Mutating a minibinder against a DUF411 domain-containing protein

The target is a DUF411 domain-containing protein from Sphingomonadales.

Target sequence: MKVEDGARRRWKLPASCALMSALLSSCGTSEPVNNKAATGEPAAPQVQAAAPTKAEVITVFRDPNCGCCSLWAERARQAGYDVRVTDRPDMASVKQRYGVPTDLASCHTSLVGGYVIEGHVPAEDVDRLLRERPKDIKGIAVAGMPSGSPGMESPDGAKEPFNVVAFGADGRTSLYRSVKG

Starting binder sequence: QSDEELLRYVEENRDDVVRFFKKFPQFFPNALEMSDEELFEAIRENPESRMLIYKMHRPYKERQAARAAAQ

This is the structural model for those sequences.
């Protein structure tokens, strides 16, 4: 009998019954449930960029070497927009395509919600444009690169005054907002 | 400001414009990783950098001089 076998039937049964493990359920509380995450672990890429809080996507066209254009895109992201930058080798063609008046031209041209945004336009003016959706305006612009406009912040904090100018498809312009320096 | 005027401004202010971009590298990517000579040539060859310097550095320098005179 190699009762050692009999021990198998009894002694092993108690140990193999796992009744001890059941009695040690206090140690088992955490065990199993944790396994469900096996796949989804997330590869969650630890992307640092904050998620957009606004529905509209801004597409920015710029020369690849434009530093202030990138700063403007960052200001728009901080305001909650999803901003996508597209490098273009010929910005003059972009501005002509989107009907930017020559005297309103800036370093970059953006599109949002069917509107053209030319240059360093403050996010509050983009917000207003998208809220009001005027039918007689093709876009809004800040000509040039005024000191203190978004992405052109002076290192000493000084600002110059500038205008946000609306333009229509027919080339007519009007004051959209006067920004104090 | 014609392209020629902007180029002349950059060339006449070489040391100042290099120092400006190294002091404020947010305006020129990788400025701190470039030699002064490399950075100057990159500024000179880039039309947007020439316009930015003319629009930003010139008035900034004038404002700093005015502040110093008013002390």
């Amino acid at each position: 009998m190699k009762v050692e076998d009999g021990a198998r039937r009894r002694w092993k049964l108690p140990a193999s019954c796992a009744l001890m493990s059941a009695l040690l359920s206090s140690c088992g509380t955490s065990e199993p449930v944790n396994n469900k995450a096996a796949t989804g672990e997330p590869a969650a890429p630890q992307v640092q960029a904050a998620a957009p809080t606004k529905a509209e996507v801004i597409t920015v066209f710029r020369d690849p070497n434009c530093g202030c254009c990138s700063l403007w895109a960052e200001r728009a992201r901080q305001a909650g927009y999803d901003v996508r930058v597209t490098d273009r080798p010929d910005m003059a063609s972009v501005k002509q395509r989107y009907g930017v008046p020559t005297d309103l031209a800036s370093c970059h041209t953006s599109l949002v919600g069917g509107y053209v945004i030319e240059g360093h336009v403050p996010a509050e003016d983009v917000d207003r444009l998208l809220r009001e959706r005027p039918k007689d305006i093709k876009g809004i612009a800040v000509a040039g690169m005024p000191s203190g406009s978004p992405g052109m912040e002076s290192p000493d904090g000084a600002k110059e005054p500038f205008n946000v100018v609306a333009f229509g498809a027919d080339g007519r312009t009007s004051l959209y907002r006067s920004v104090k320096g | 400001q014609s392209d020629e005027e902007l180029l002349r401004y950059v060339e006449e202010n070489r040391d100042d414009v290099v120092r400006f971009f190294k002091k404020f590298p947010q305006f020129f990517p990788n400025a701190l990783e470039m030699s002064d000579e490399e950075l100057f040539e990159a500024i000179r060859e880039n039309p947007e950098s020439r316009m930015l310097i003319y629009k930003m550095h010139r008035p900034y320098k004038e404002r700093q001089a005015a502040r110093a005179a008013a002390q």

All structures and statements about binding here come from computed models of the interface, and none has been checked by experiment.

Problem 1. Each round mutates the template, the best design so far, which at first is the starting binder. What happens with leucine in place of Phe24 and tyrosine in place of Arg67? Phe24, in a loop, rests on the target's Pro155, while Arg67, in helix 3, grazes the target's Asp156.

Solution. Predicted binding is greatly reduced. The variant cannot be placed on the target reliably, and neither mutation can be blamed separately.

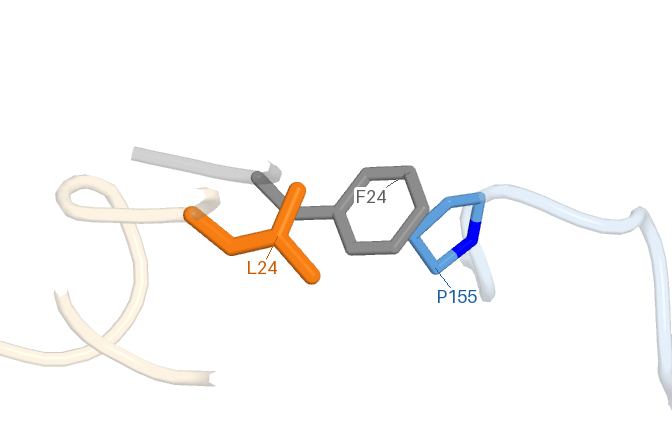
Leucine in place of Phe24 near the target's Pro155, with the old side chain gray, the new one orange and target residues blue. These views use one predicted model apiece and draw its polar contacts as dashes; only those that persist from model to model count as bonds in the text.

Problem 2. The binder's loop residue Phe27 lies against the target's Leu71, and Gln64 of helix 3 just reaches the target's Asp156. What follows from lysine in place of Phe27 together with methionine in place of Gln64?

Solution. Again predicted binding is sharply reduced, with no dependable model of the complex. A charge beside a leucine may be costly, but this round does not isolate it.

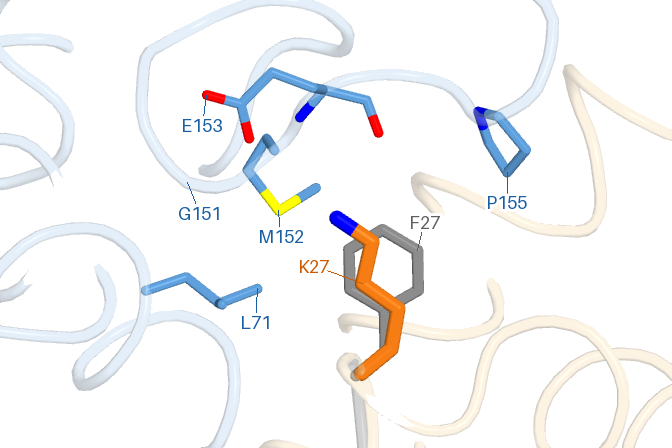
Lysine in place of Phe27, laid onto the earlier pose, with the target's Leu71, Met152 and Pro155.

Problem 3. Ala66, late in binder helix 3, has no lasting contact with the target. Does arginine in its place matter?

Solution. Predicted binding is essentially unchanged, and the template keeps alanine. The binder shifts on the target, but the arginine finds no steady partner either.

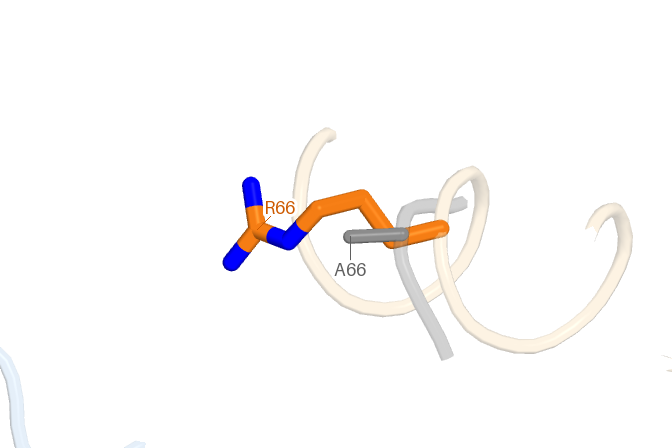
Arginine in place of Ala66, with the old binder laid onto the new pose and no target residue close enough to draw.

Problem 4. The binder's Phe24 touches the target's Pro155, and Leu52 of helix 3 touches the target's Cys68. How does the design fare with tyrosine in place of Phe24 and phenylalanine in place of Leu52?

Solution. Predicted binding is improved, and both mutations enter the template. Tyr24 stays on Pro155, while Phe52 reaches the target's Met145 and Met152 as well as Cys68. An aromatic ring plausibly suits these sulfur-containing side chains, though this round alone cannot divide the credit.

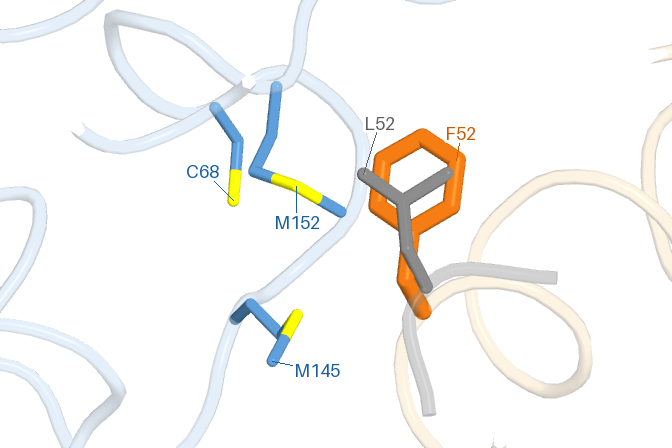
Phenylalanine in place of Leu52, with the target's Cys68, Met145 and Met152.

Problem 5. Pro29, in the binder's loop, sits against the target's Asn65 and Gly67. What does leucine in its place do?

Solution. Predicted binding is much reduced, and no trustworthy bound arrangement emerges. The branched, nonpolar leucine may fit poorly against this polar stretch of the target.

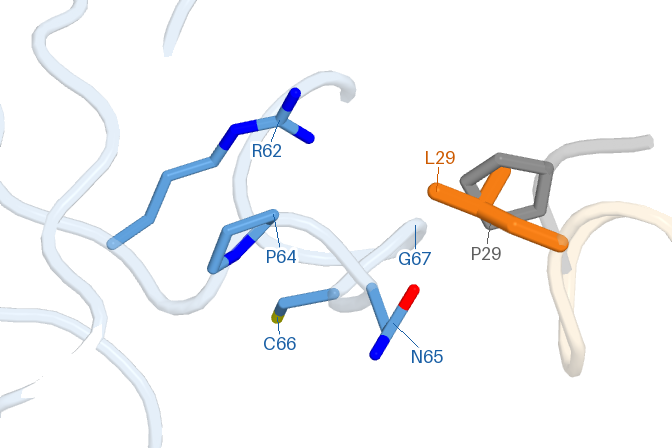
Leucine in place of Pro29, with the target's Arg62 and Pro64 through Gly67.

Problem 6. Arg63 of binder helix 3 engages three target residues: Ser154 by a hydrogen bond, Asp156 by a salt bridge and Ala158 by packing. What is the effect of leucine in its place?

Solution. The mutation leaves predicted binding greatly reduced. Leu63 merely leans on Asp156, and the binder's Tyr60 loses the target's Pro155. The likely cause is that leucine offers neither a charge nor a side-chain hydrogen bond.

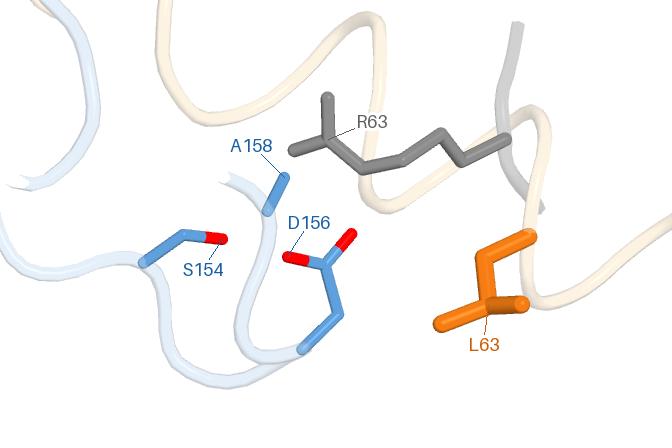
Leucine in place of Arg63, with the target's Ser154, Asp156 and Ala158.

Problem 7. In the current template, Phe27 spans the target's Leu71 and Pro155. How does valine in its place compare?

Solution. Predicted binding is reduced. Val27 keeps only Pro155, probably because it is too short to bridge both. The binder's Pro29 trades the target's Gly67 for Leu71, and its Lys55 gains a backbone hydrogen bond to the target's Ser147. Meanwhile the binder's Gln26 leaves Leu71 and its Gln64 loses a hydrogen bond to the target's Asp156.

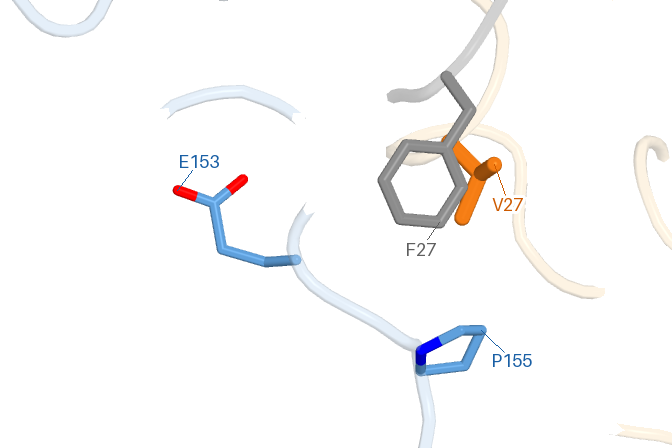
Valine in place of Phe27, the old binder laid onto the new pose, with the target's Glu153 and Pro155.

Problem 8. The template still has Pro29 against the target's Asn65 and Gly67. What about lysine in its place?

Solution. Predicted binding is about the same, so proline stays. Lys29 gives up that packing and sits near the target's Arg62, a like charge. The contacts do not explain this tolerance, but proline is evidently not essential, and a flexible, polar side chain may adapt where leucine cannot.

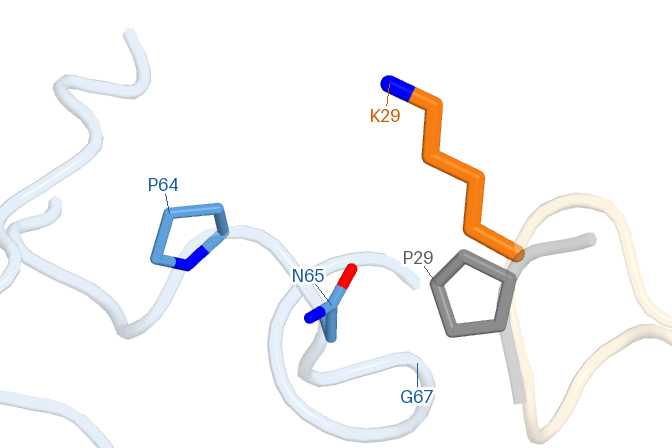
Lysine in place of Pro29, with the target's Pro64, Asn65 and Gly67.

Problem 9. Phe20, in binder helix 1, also presses on the target's Pro155. What comes of asparagine in its place?

Solution. This variant's predicted binding is reduced. Asn20 makes no persistent contact, suggesting that the proline ring is better covered by a large nonpolar side chain.

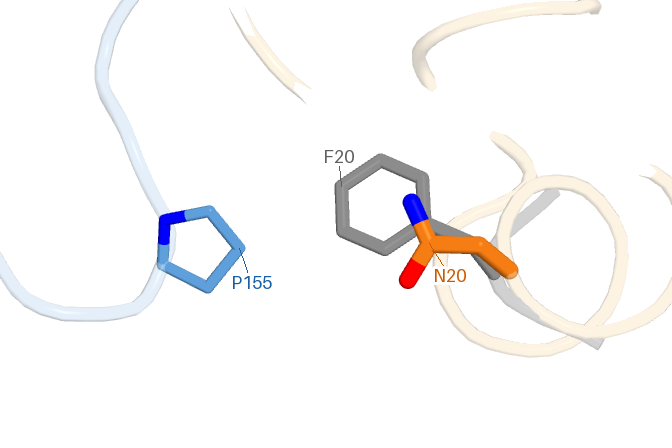
Asparagine in place of Phe20, with the target's Pro155.

Problem 10. Lys55 of binder helix 3 forms a salt bridge with the target's Glu160. What happens when the charge is reversed, with aspartate in place of Lys55?

Solution. Predicted binding is improved, and Asp55 joins the template. It packs against the target's Met145, accepts a hydrogen bond from that residue's backbone, and makes a backbone hydrogen bond to the target's Ser147. Elsewhere, the binder's Phe27 gains a backbone-to-backbone hydrogen bond with the target's Gly67, and its Phe28 and Met51 settle on the target's Asn65 and Ser106, respectively. The shorter side chain may allow a closer fit that outweighs the lost salt bridge.

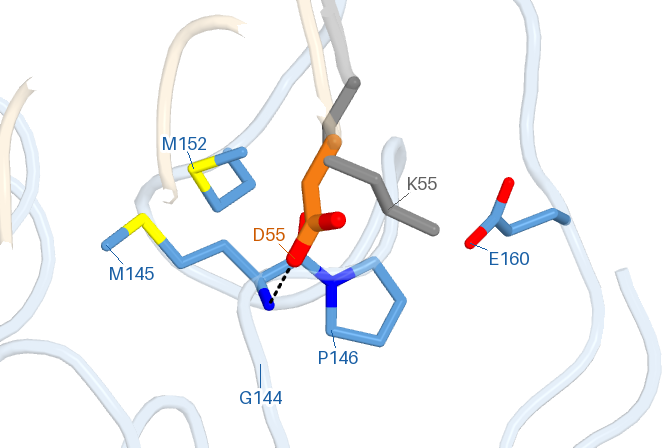
Aspartate in place of Lys55, with target residues including Met145, Pro146 and Glu160.

Problem 11. The binder's loop residue Gln26 only brushes the target's Gly67, Cys68 and Leu71. What results from methionine in its place?

Solution. Predicted binding is severely reduced, and the binder's position becomes uncertain. Such light contacts do not account for so large an effect, although the polar amide might help the loop hold its shape.

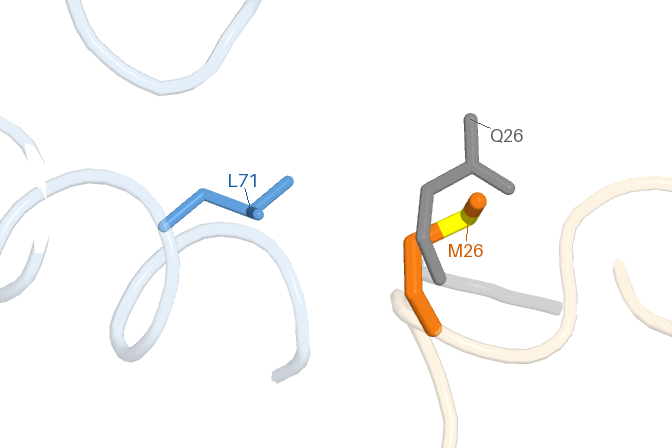
Methionine in place of Gln26, laid onto the earlier pose, with the target's Leu71.

Problem 12. Leu6, in binder helix 1, makes no regular contact with the target. How does the design respond to glutamine in its place?

Solution. Predicted binding is improved, and Gln6 is carried forward. It has no steady target partner either, so the contacts leave the gain unexplained.

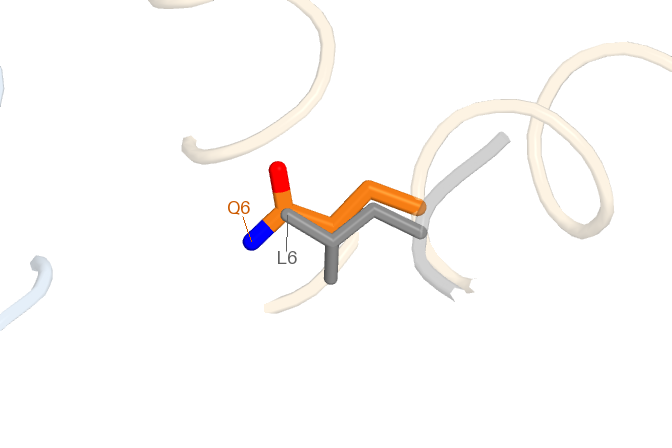
Glutamine in place of Leu6, with no target residue near enough to draw.

Problem 13. Arg19, also in binder helix 1, has no stable contact with the target. What does glutamate in its place bring?

Solution. Predicted binding is roughly unchanged, and the template retains arginine. Glu19 likewise engages nothing on the target consistently, which is probably why the charge matters little.

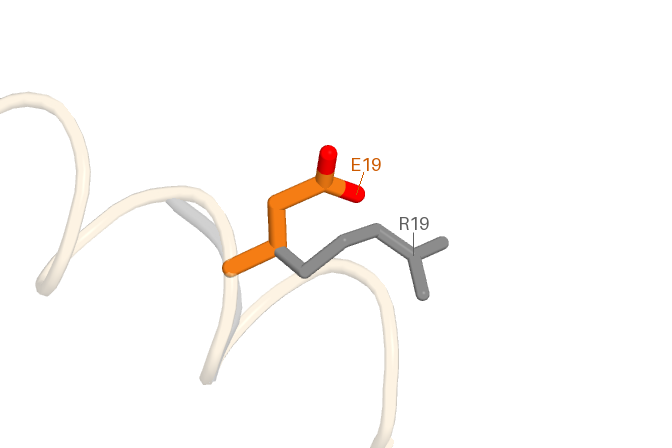
Glutamate in place of Arg19, with no target residue near enough to draw.

Problem 14. The binder's Phe52 sits among the target's Cys68, Met145 and Met152. What does one added hydroxyl do, with tyrosine in place of Phe52?

Solution. Predicted binding is greatly reduced. Tyr52 touches the same three residues, but the binder's Gln26 and Pro29 lose the target's Leu71 and Gly67, respectively. The hydroxyl may be hard to accommodate in this nonpolar patch, disturbing the fit nearby.

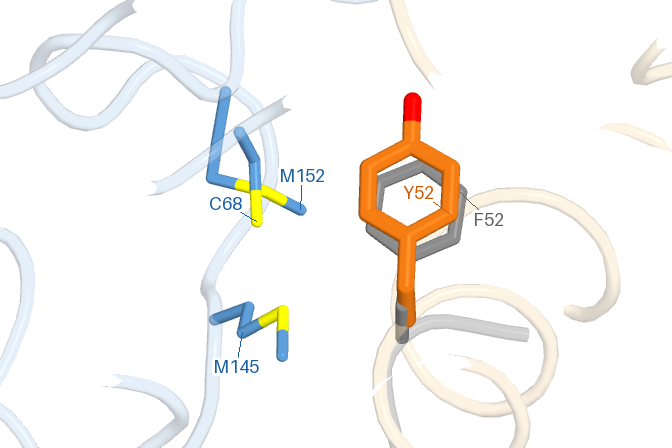
Tyrosine in place of Phe52, with the target's Cys68, Met145 and Met152.

Problem 15. Phe28, in the binder's loop, lies on the target's Asn65. How does leucine in its place perform?

Solution. With leucine, predicted binding is reduced. Leu28 hardly reaches Asn65, and the binder's Gln26, Pro29 and Glu48 lose the target's Leu71, Asn65 and Met91, respectively. The larger ring may brace the loop as well as touch the target.

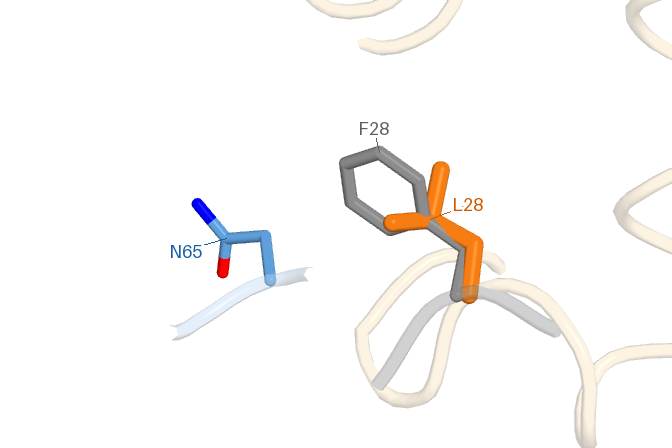
Leucine in place of Phe28, with the target's Asn65.

Problem 16. The template's Phe52 still contacts the target's Cys68, Met145 and Met152. What happens on restoring the starting residue, with leucine in place of Phe52?

Solution. Predicted binding is strongly reduced. Leu52 meets the same three residues, so the difference presumably lies in how well the flat ring fills the space between them. Because Tyr24 is retained, this round isolates position 52 and supports phenylalanine as a contributor in round 4.

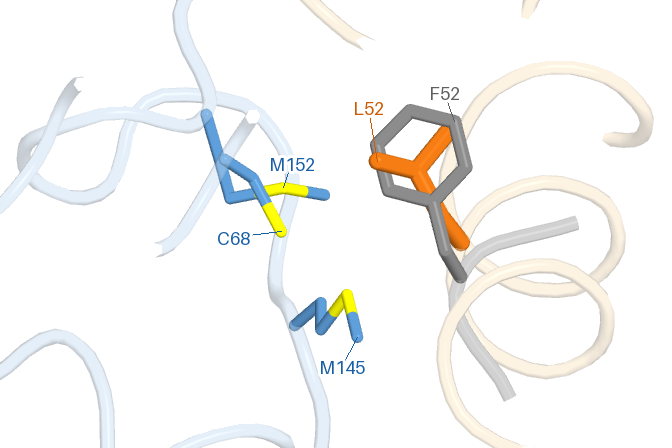
Leucine in place of Phe52, with the target's Cys68, Met145 and Met152.

The best design overall is the template from round 12, with glutamine in place of Leu6, tyrosine in place of Phe24, phenylalanine in place of Leu52 and aspartate in place of Lys55. Its predicted binding is greatly improved over the start, and its interface is modelled with confidence.

Final binder sequence: QSDEEQLRYVEENRDDVVRFFKKYPQFFPNALEMSDEELFEAIRENPESRMFIYDMHRPYKERQAARAAAQ

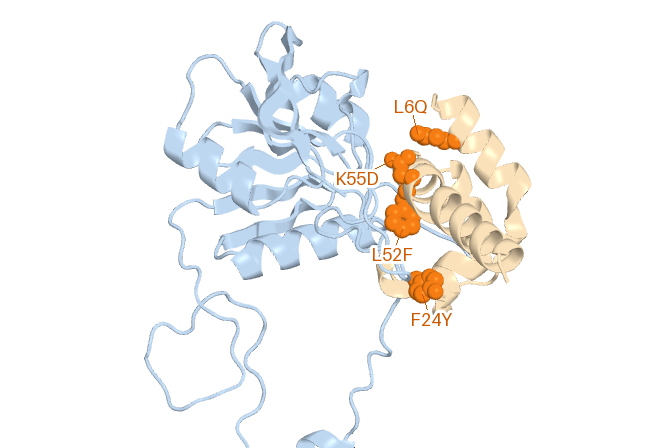
The whole final complex, target pale blue and binder pale orange, with side chains that differ from the start as orange spheres.

The predictions favor a binder that covers this target's nonpolar patches with aromatic rings. Phe52 fits among the target's Cys68, Met145 and Met152, while the binder's Phe20, Tyr24 and Phe27 gather around the target's Pro155, with Phe27 also reaching its Leu71. Tyrosine's advantage over phenylalanine at position 24 is never tested alone. In the same binder loop, the models prefer Phe28 against the target's Asn65 and the polar Gln26 beside its Leu71.

On helix 3, they favor a short hydrogen-bond acceptor, Asp55, at the backbone of the target's Met145, and a long, positive Arg63 at the target's Ser154 and Asp156. Away from the interface, Gln6 is favored for unclear reasons. The changes to avoid, by these predictions, are tyrosine or leucine at binder position 52, leucine at 29 or 63, methionine at 26, and smaller side chains in place of the rings at 20, 27 and 28.